The target is the N-terminal domain of a serine-tRNA synthetase type 1 protein from Eubacteriales. Its site is a helical surface that mixes charged and nonpolar side chains.

Target sequence: MLDIKFLRENPEVVKQNIRNKFQDYKLEKVDEVLKLDQENRDIKKEVESLRAERNKLSKQIGGLMAQGKKDEAEEIKKQVASQAERLNELSEKERNVEEELKKIMMIIPNIIDSSVPIGKDDSENVEVQKYGEPFVPEFEIPYHTEIIGKI

Starting antibody Fv: VH: QVQLVQSGAEVKKPGASVKVSCRASGYSVYRYDISWVRQAPGQGLEWMGWIYRRDGDADYSQKLQGRVTMTTDTSTNTVYMELRTLQSDDTAVYYCARLVETLSSGILYFDIDVWGQGTTVTVSS VL: DVVMTQSPLSLPVTLGQPASISCRSSQSLEDFDGESLLNWFQQGPGQSPRRLIYKASELDSGVPDRFSGSGSGTDFTLKISRVEAEDVGVYYCMQSFLMLITFGGGTKVEIK

Computed backbone of the complex, before any changes:
Amino acid sequence: MLDIKFLRENPEVVKQNIRNKFQDYKLEKVDEVLKLDQENRDIKKEVESLRAERNKLSKQIGGLMAQGKKDEAEEIKKQVASQAERLNELSEKERNVEEELKKIMMIIPNIIDSSVPIGKDDSENVEVQKYGEPFVPEFEIPYHTEIIGKI
Amino acid sequence: QVQLVQSGAEVKKPGASVKVSCRASGYSVYRYDISWVRQAPGQGLEWMGWIYRRDGDADYSQKLQGRVTMTTDTSTNTVYMELRTLQSDDTAVYYCARLVETLSSGILYFDIDVWGQGTTVTVSS
Amino acid sequence: DVVMTQSPLSLPVTLGQPASISCRSSQSLEDFDGESLLNWFQQGPGQSPRRLIYKASELDSGVPDRFSGSGSGTDFTLKISRVEAEDVGVYYCMQSFLMLITFGGGTKVEIK
Repeated sequence: MLDIKFLRENPEVVKQNIRNKFQDYKLEKVDEVLKLDQENRDIKKEVESLRAERNKLSKQIGGLMAQGKKDEAEEIKKQVASQAERLNELSEKERNVEEELKKIMMIIPNIIDSSVPIGKDDSENVEVQKYGEPFVPEFEIPYHTEIIGKI
Repeated sequence: QVQLVQSGAEVKKPGASVKVSCRASGYSVYRYDISWVRQAPGQGLEWMGWIYRRDGDADYSQKLQGRVTMTTDTSTNTVYMELRTLQSDDTAVYYCARLVETLSSGILYFDIDVWGQGTTVTVSS
Repeated sequence: DVVMTQSPLSLPVTLGQPASISCRSSQSLEDFDGESLLNWFQQGPGQSPRRLIYKASELDSGVPDRFSGSGSGTDFTLKISRVEAEDVGVYYCMQSFLMLITFGGGTKVEIK
């Protein structure tokens, strides 16, 4: 399974690898993974912030309870309960996002090292450029494309 | 099955540092907090601190504040405890322990459900 | 900080006889419903600790029913109805009420 950090930092390398393996139907999955990855990182950031505030409030409750100030502790208890509810909600969302991320990451092929020829293992599958783009005679451009610039 | 497996015994000189690892299996260290507890020879259990999921988000005991650092590496599913400026009275067995958060009638408290096997650290001149 | 005080520090017991261990907290461990947030741990010789009892009186899974916990607020008791050879070890009370973990000093149970 491909490393998510590598995909995040090098999405075009991963997309070109998909094209080199003639799996173009997977290209949209790279963008989907990047969106899910951003959502996952945003969730983790909010969870960390909420846990820090909850811990602070829980210490205040403990101090007030030790002093016999139960009425004051009850007011802060409401905030802790709200934090706990939000944290449970985010934990479930995080689980769902992580499951979907894992599922899609298993579909994305590993990177082919530069020693593997660019092209198909099956010589019968050849990409064909349509006539009518910027005019470059197809005979001047090999079927395989050098990808060195970004790897 | 949930397990915590710690690194091997260490012998250190006074003034050195030690870094003990605690590798989790059967769950992700991102999901649960880890506490560290030490036990000097013939003595009781002493809480050192706990870490929430990531580096720098930890609470340390007052006694050890400034000398201890706890970190998490989610890529290896491992938590670390580093104790600096070692003295002979830091000789102990060091345990990592998994914390389970429990909300009881609005009050947050911790439970410990899994302990590591312990790591003996000996500090001698 | 919460101070947890155990007594006795050493408890020699005749095999098959009862044992009783006391734990006192410097402040109440009760929640808003009156539940006491106290755990008991057992540590056999050369072993990691294991939980015996949570919420002062709830027996953990797999713990023999000769163990029981009682008490509330600041005063707690762990009892072993009939001490067996495997019960040798050190027993600790623990609290985490203020987001800080505090252990009692321990009670060493030995067979006479």

Numbering is sequential along each chain. H: and L: mark the antibody's heavy and light chains, and target residues have no prefix. All structures and binding outcomes here are computed, not measured. Each mutant is compared with the parent, the best design so far.

Does H:Y52R + H:I107Y improve on the parent's binding? No, predicted binding declines. In the parent, H:Y52 in CDR-H2 rests against R51, and H:I107 in CDR-H3 grazes I61. The mutant has no reliable pose. An arginine facing R51 could be repelled, but the two mutations cannot be separated.

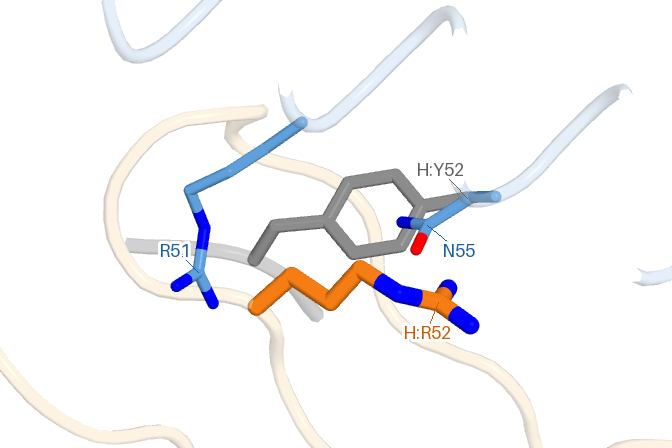
H:Y52R near R51 and N55, with the old side chain gray, the new one orange and target residues blue. These views use one predicted model apiece and draw its polar contacts as dashes; the text follows the consensus of the predictions, so the two can differ.

What is the verdict on H:Y52V + H:S105R? Detrimental, by prediction, and again the pose is uncertain. Valine may be too short to cover R51, while CDR-H3's H:S105, which brushes K77, becomes a positive residue near a lysine. Both replacements of H:Y52 remove its ring, a possible common cause.

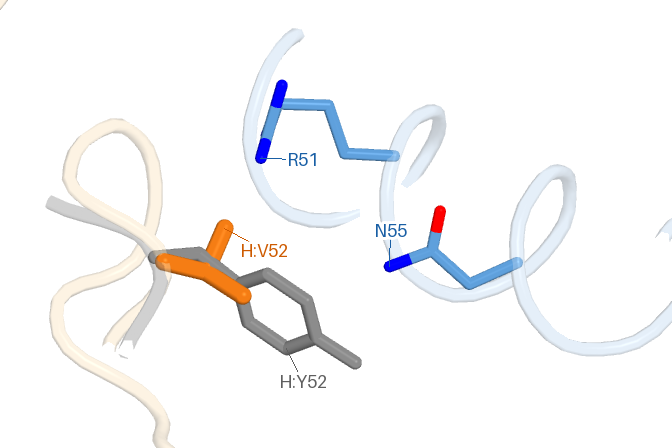
H:Y52V near R51 and N55.

Would L:F32Y + L:L98I disrupt binding? Yes, modelled binding weakens. L:F32 in CDR-L1 lies against M65, A73, E74 and K77, and L:L98 in CDR-L3 against G62. No dependable pose emerges. These close fits may not tolerate an added hydroxyl or a relocated branch.

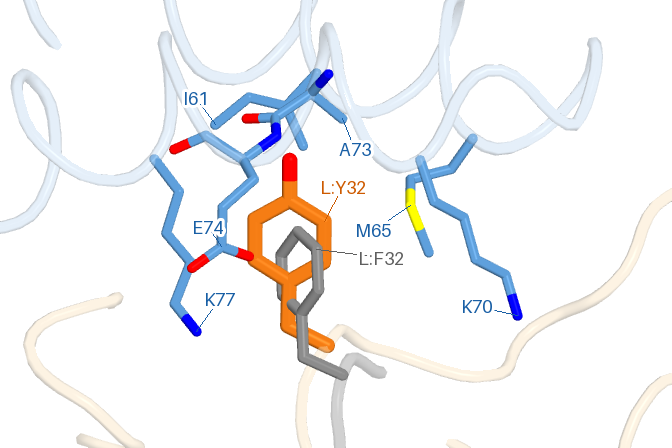
L:F32Y among I61, M65, K70, A73, E74 and K77.

What does L:F32L do to affinity? It raises the predicted affinity, and this mutant becomes the parent. Leucine keeps the phenylalanine's contacts and adds K70. The pose shifts, L:D33 forms a salt bridge with K77, and H:R31 leaves the like-charged R95. A smaller, flexible nonpolar side chain seems to fit this patch better than a ring.

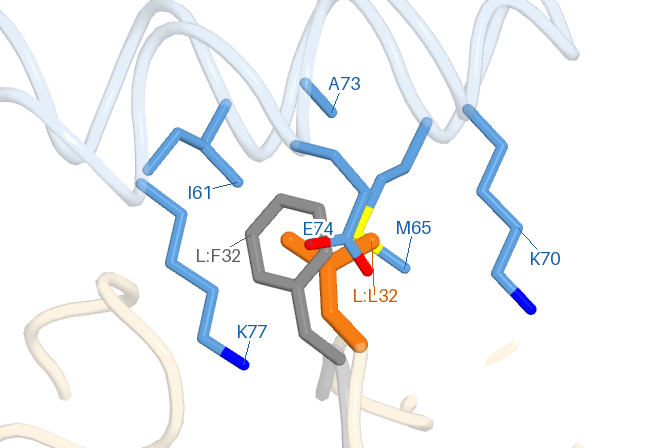
L:F32L among I61, M65, K70, A73, E74 and K77.

What affinity change is expected for H:I107G + L:F97Y? A large decrease. In the parent, H:I107 packs against I61, and L:F97 in CDR-L3 against G62. The mutant cannot be placed with confidence. Glycine removes a nonpolar side chain and may loosen the loop, while tyrosine adds a polar group, so either could contribute.

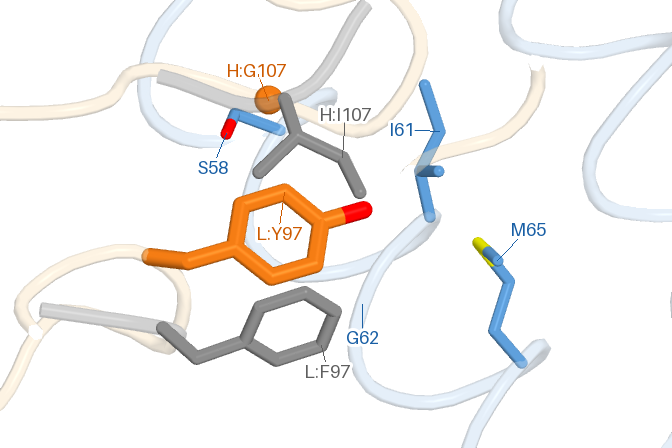
H:I107G + L:F97Y near S58, I61, G62 and M65.

Compared with the parent, does H:V29S + H:V100L bind better? Yes, predicted binding improves, and both mutations are carried forward. Neither position, in CDR-H1 and CDR-H3 respectively, touches the target steadily before or after, so the effect is probably indirect. In the shifted pose, H:Y52 settles against R51, H:R54 pairs with E94, and H:R53 moves away from R51. However, H:D55 nears the like-charged E48, H:I107 loses its packing on I61, and L:L98 leaves G62.

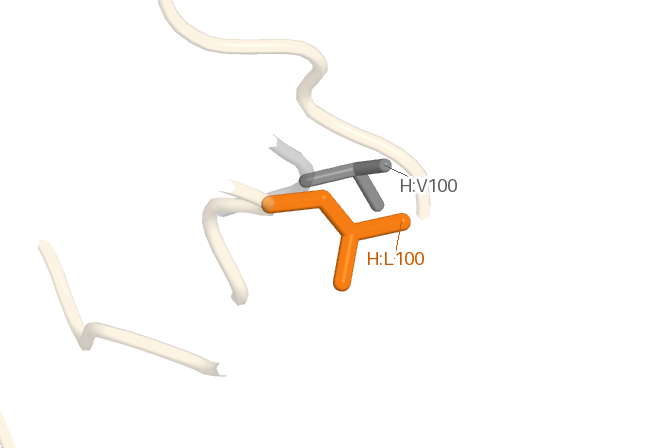
H:V100L, with no target residue close enough to draw.

And the verdict on L:E35D + L:M99E? Strongly detrimental in the prediction, with no trustworthy pose. L:E35 in CDR-L1 has no lasting target contact, and L:M99 in CDR-L3 only skims R51 and N55. Glutamate might seem a good partner for R51, but putting a charge in a partly enclosed position could cost more than it returns.

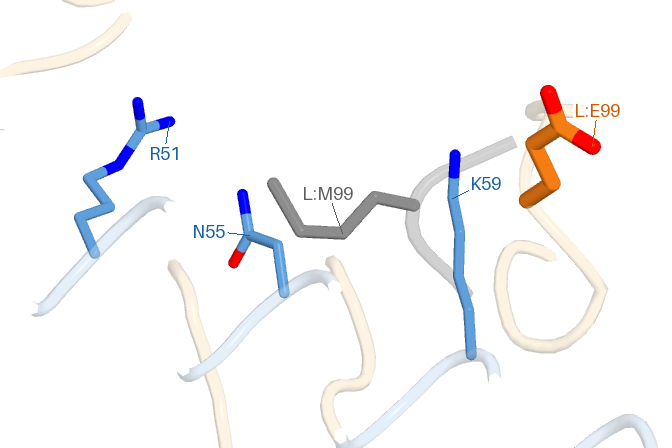
L:M99E near R51, N55 and K59.

Would H:D55W + H:E101V + L:L98D + L:M99Y disrupt binding? Yes, computed binding falls sharply, and the pose is unresolved. Tryptophan removes the acid beside E48, but valine cannot keep the salt bridges from CDR-H3's H:E101 to R51 and R54. Aspartate replaces a leucine lying against S58, and tyrosine adds bulk near R51 and N55. Losing the salt bridges is one plausible cause among several.

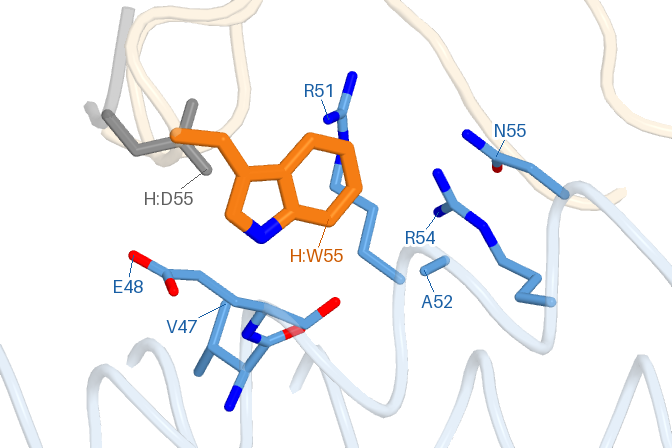
H:D55W near V47, E48, R51 and N55.

What does H:Y32F do to affinity? It lowers the predicted affinity. Neither side chain at this CDR-H1 position contacts the target consistently, yet the pose moves. H:D57 loses a salt bridge with R51, H:L108 leaves N55 and S58, and H:R54 approaches the like-charged R51. Packing gained by H:I107 on I61 and L:M99 on N55 apparently does not compensate. The hydroxyl may help position the loops.

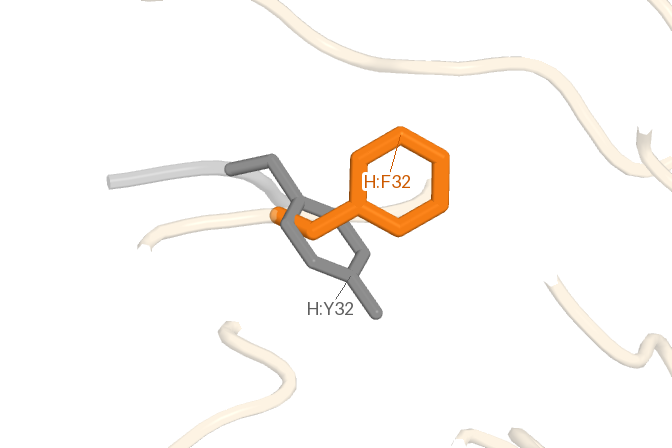
H:Y32F, with no target residue within drawing range.

What is the expected affinity change for H:S28T + L:M99E? A steep decrease, with no reliable pose. H:S28 in CDR-H1 makes no steady contact, and glutamate again replaces the methionine near R51 and N55. L:M99E has now accompanied two large predicted losses, which makes it the likelier cause, though it is not tested alone.

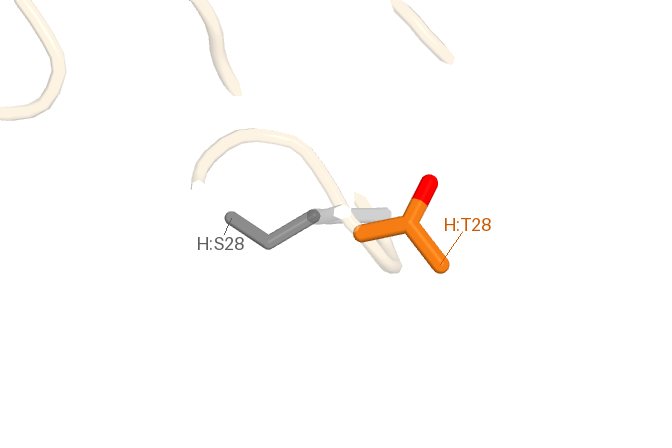
H:S28T, with no target residue near enough to show.

Does H:Y30S + H:D33Y have better binding than the parent? Yes, modelled binding improves, and this becomes the new parent. In CDR-H1, serine gives up H:Y30's packing against R95 and E98 and its hydrogen bond to E98. H:D33 only grazes R51 in the parent, whereas the longer tyrosine hydrogen-bonds to R51 and N55. As the pose shifts, H:R54 gains a salt bridge with E98, H:D57 loses its own with R51, and H:R31 nears R95 again. The tyrosine's reach may explain the gain, but serine could also help the binder reseat.

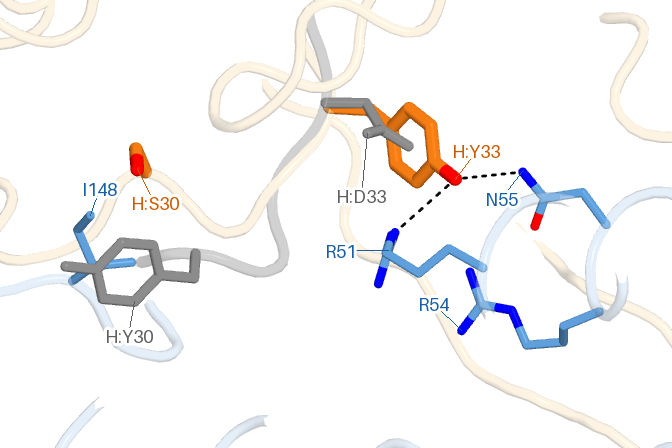
H:Y30S + H:D33Y with R51, R54 and N55.

What is the verdict on H:S28T + H:R31W + H:R54Y + L:D60A? Beneficial, by prediction, and all four are kept. In the parent, H:R31 pairs with E94 but sits near R95, and H:R54 in CDR-H2 pairs with E94 and E98. Now H:W31 packs against V47, L90, S91 and E94 and hydrogen-bonds to E94, while H:Y54 covers K44, V47 and E94. H:D57 regains R51, although H:Y33 loses its bond to N55 and L:D33 nears E74.

The other two positions have no steady contact. Burying nonpolar surface under rings probably outweighs the lost salt bridges, though no single mutation can take the credit. H:S28T is evidently tolerable here, adding to the suspicion of L:M99E.

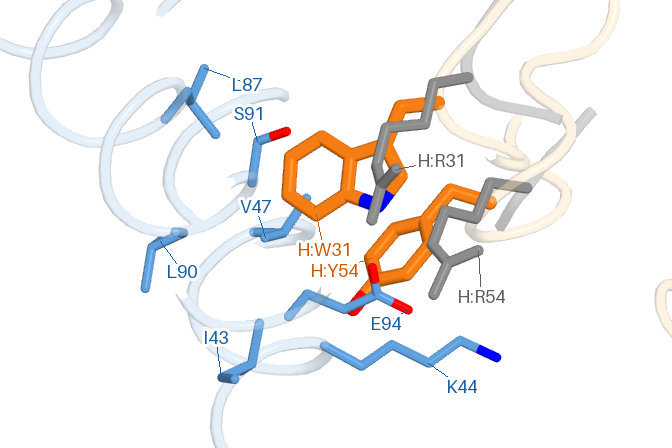
H:R31W + H:R54Y against K44, V47, L90, S91 and E94.

Would L:L32F + L:L98Q disrupt binding? Yes, predicted binding drops. The pose shifts, and the restored phenylalanine keeps I61, M65, A73 and K77 but loses K70 and E74. Glutamine keeps L:L98's contact with K59 but not with G62. Both positions pack less fully, consistent with the earlier preference for L:L32.

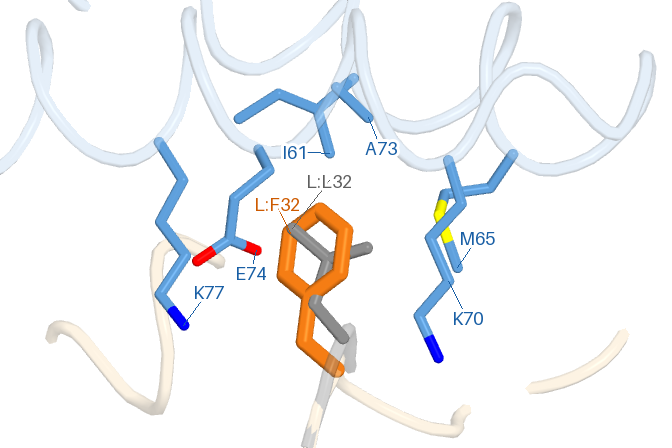
L:L32F among I61, M65, K70, A73, E74 and K77.

What does H:L108R do to affinity? It greatly lowers the computed affinity. This CDR-H3 leucine lies against R54, N55 and S58. Arginine keeps the backbone hydrogen bond to S58 and adds a bond to N55, but brings positive charge close to R51 and R54. The pose shifts, breaking H:D57's salt bridge and L:M99's packing on N55 and K59. Repulsion probably outweighs the new bond and the packing gained by H:L103 and H:S105.

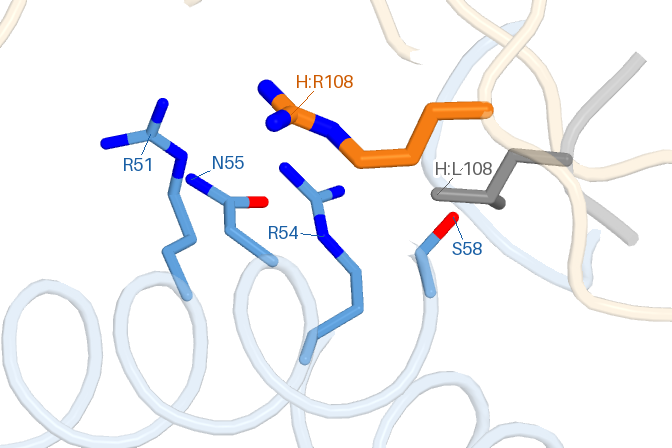
H:L108R near R51, R54, N55 and S58.

What affinity change is expected for H:L108F + L:L98T? A decrease. Phenylalanine retains R54 and the backbone bond to S58, but no longer packs against N55 or S58. The shorter threonine loses G62 and scarcely reaches K59, which L:M99 also leaves. Leucine's shape appears to suit both positions, although the loss cannot be apportioned.

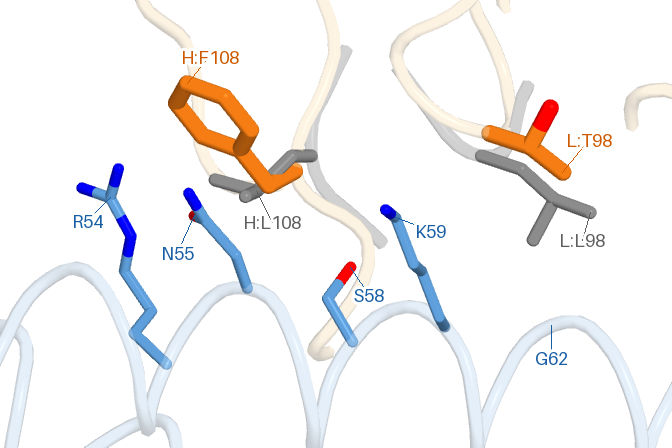
H:L108F + L:L98T near R54, N55, S58, K59 and G62.

The best design overall carries H:S28T + H:V29S + H:Y30S + H:R31W + H:D33Y + H:R54Y + H:V100L + L:F32L + L:D60A. Its modelled interface is confident, and it is predicted to bind far better than the start.

Final sequence: VH: QVQLVQSGAEVKKPGASVKVSCRASGYTSSWYYISWVRQAPGQGLEWMGWIYRYDGDADYSQKLQGRVTMTTDTSTNTVYMELRTLQSDDTAVYYCARLLETLSSGILYFDIDVWGQGTTVTVSS VL: DVVMTQSPLSLPVTLGQPASISCRSSQSLEDLDGESLLNWFQQGPGQSPRRLIYKASELASGVPDRFSGSGSGTDFTLKISRVEAEDVGVYYCMQSFLMLITFGGGTKVEIK

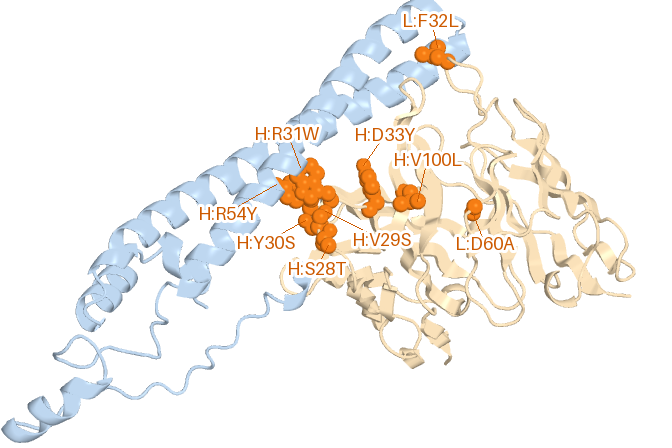
The final complex, with the target pale blue, the binder pale orange and side chains that differ from the start as orange spheres.

The predictions favor aromatic side chains, H:W31 and H:Y54, over the patch around V47 and E94. Around R51 and R54, they favor tyrosines at H:33 and H:52, supported by salt bridges from H:D55, H:D57 and H:E101. Farther along, they favor aliphatic packing: H:L108 on R54, N55 and S58, H:I107 on I61, L:L98 and L:M99 around K59, and L:L32 between M65 and K77, with L:D33 pairing with K77.

They disfavor positive charge facing R51 and R54, a ring at L:32, removal of H:Y32's hydroxyl, and probably glutamate at L:99. Only the preferences for L:L32, H:Y32 and H:L108 rest on single mutations, and the others are inferred from combinations and modelled contacts.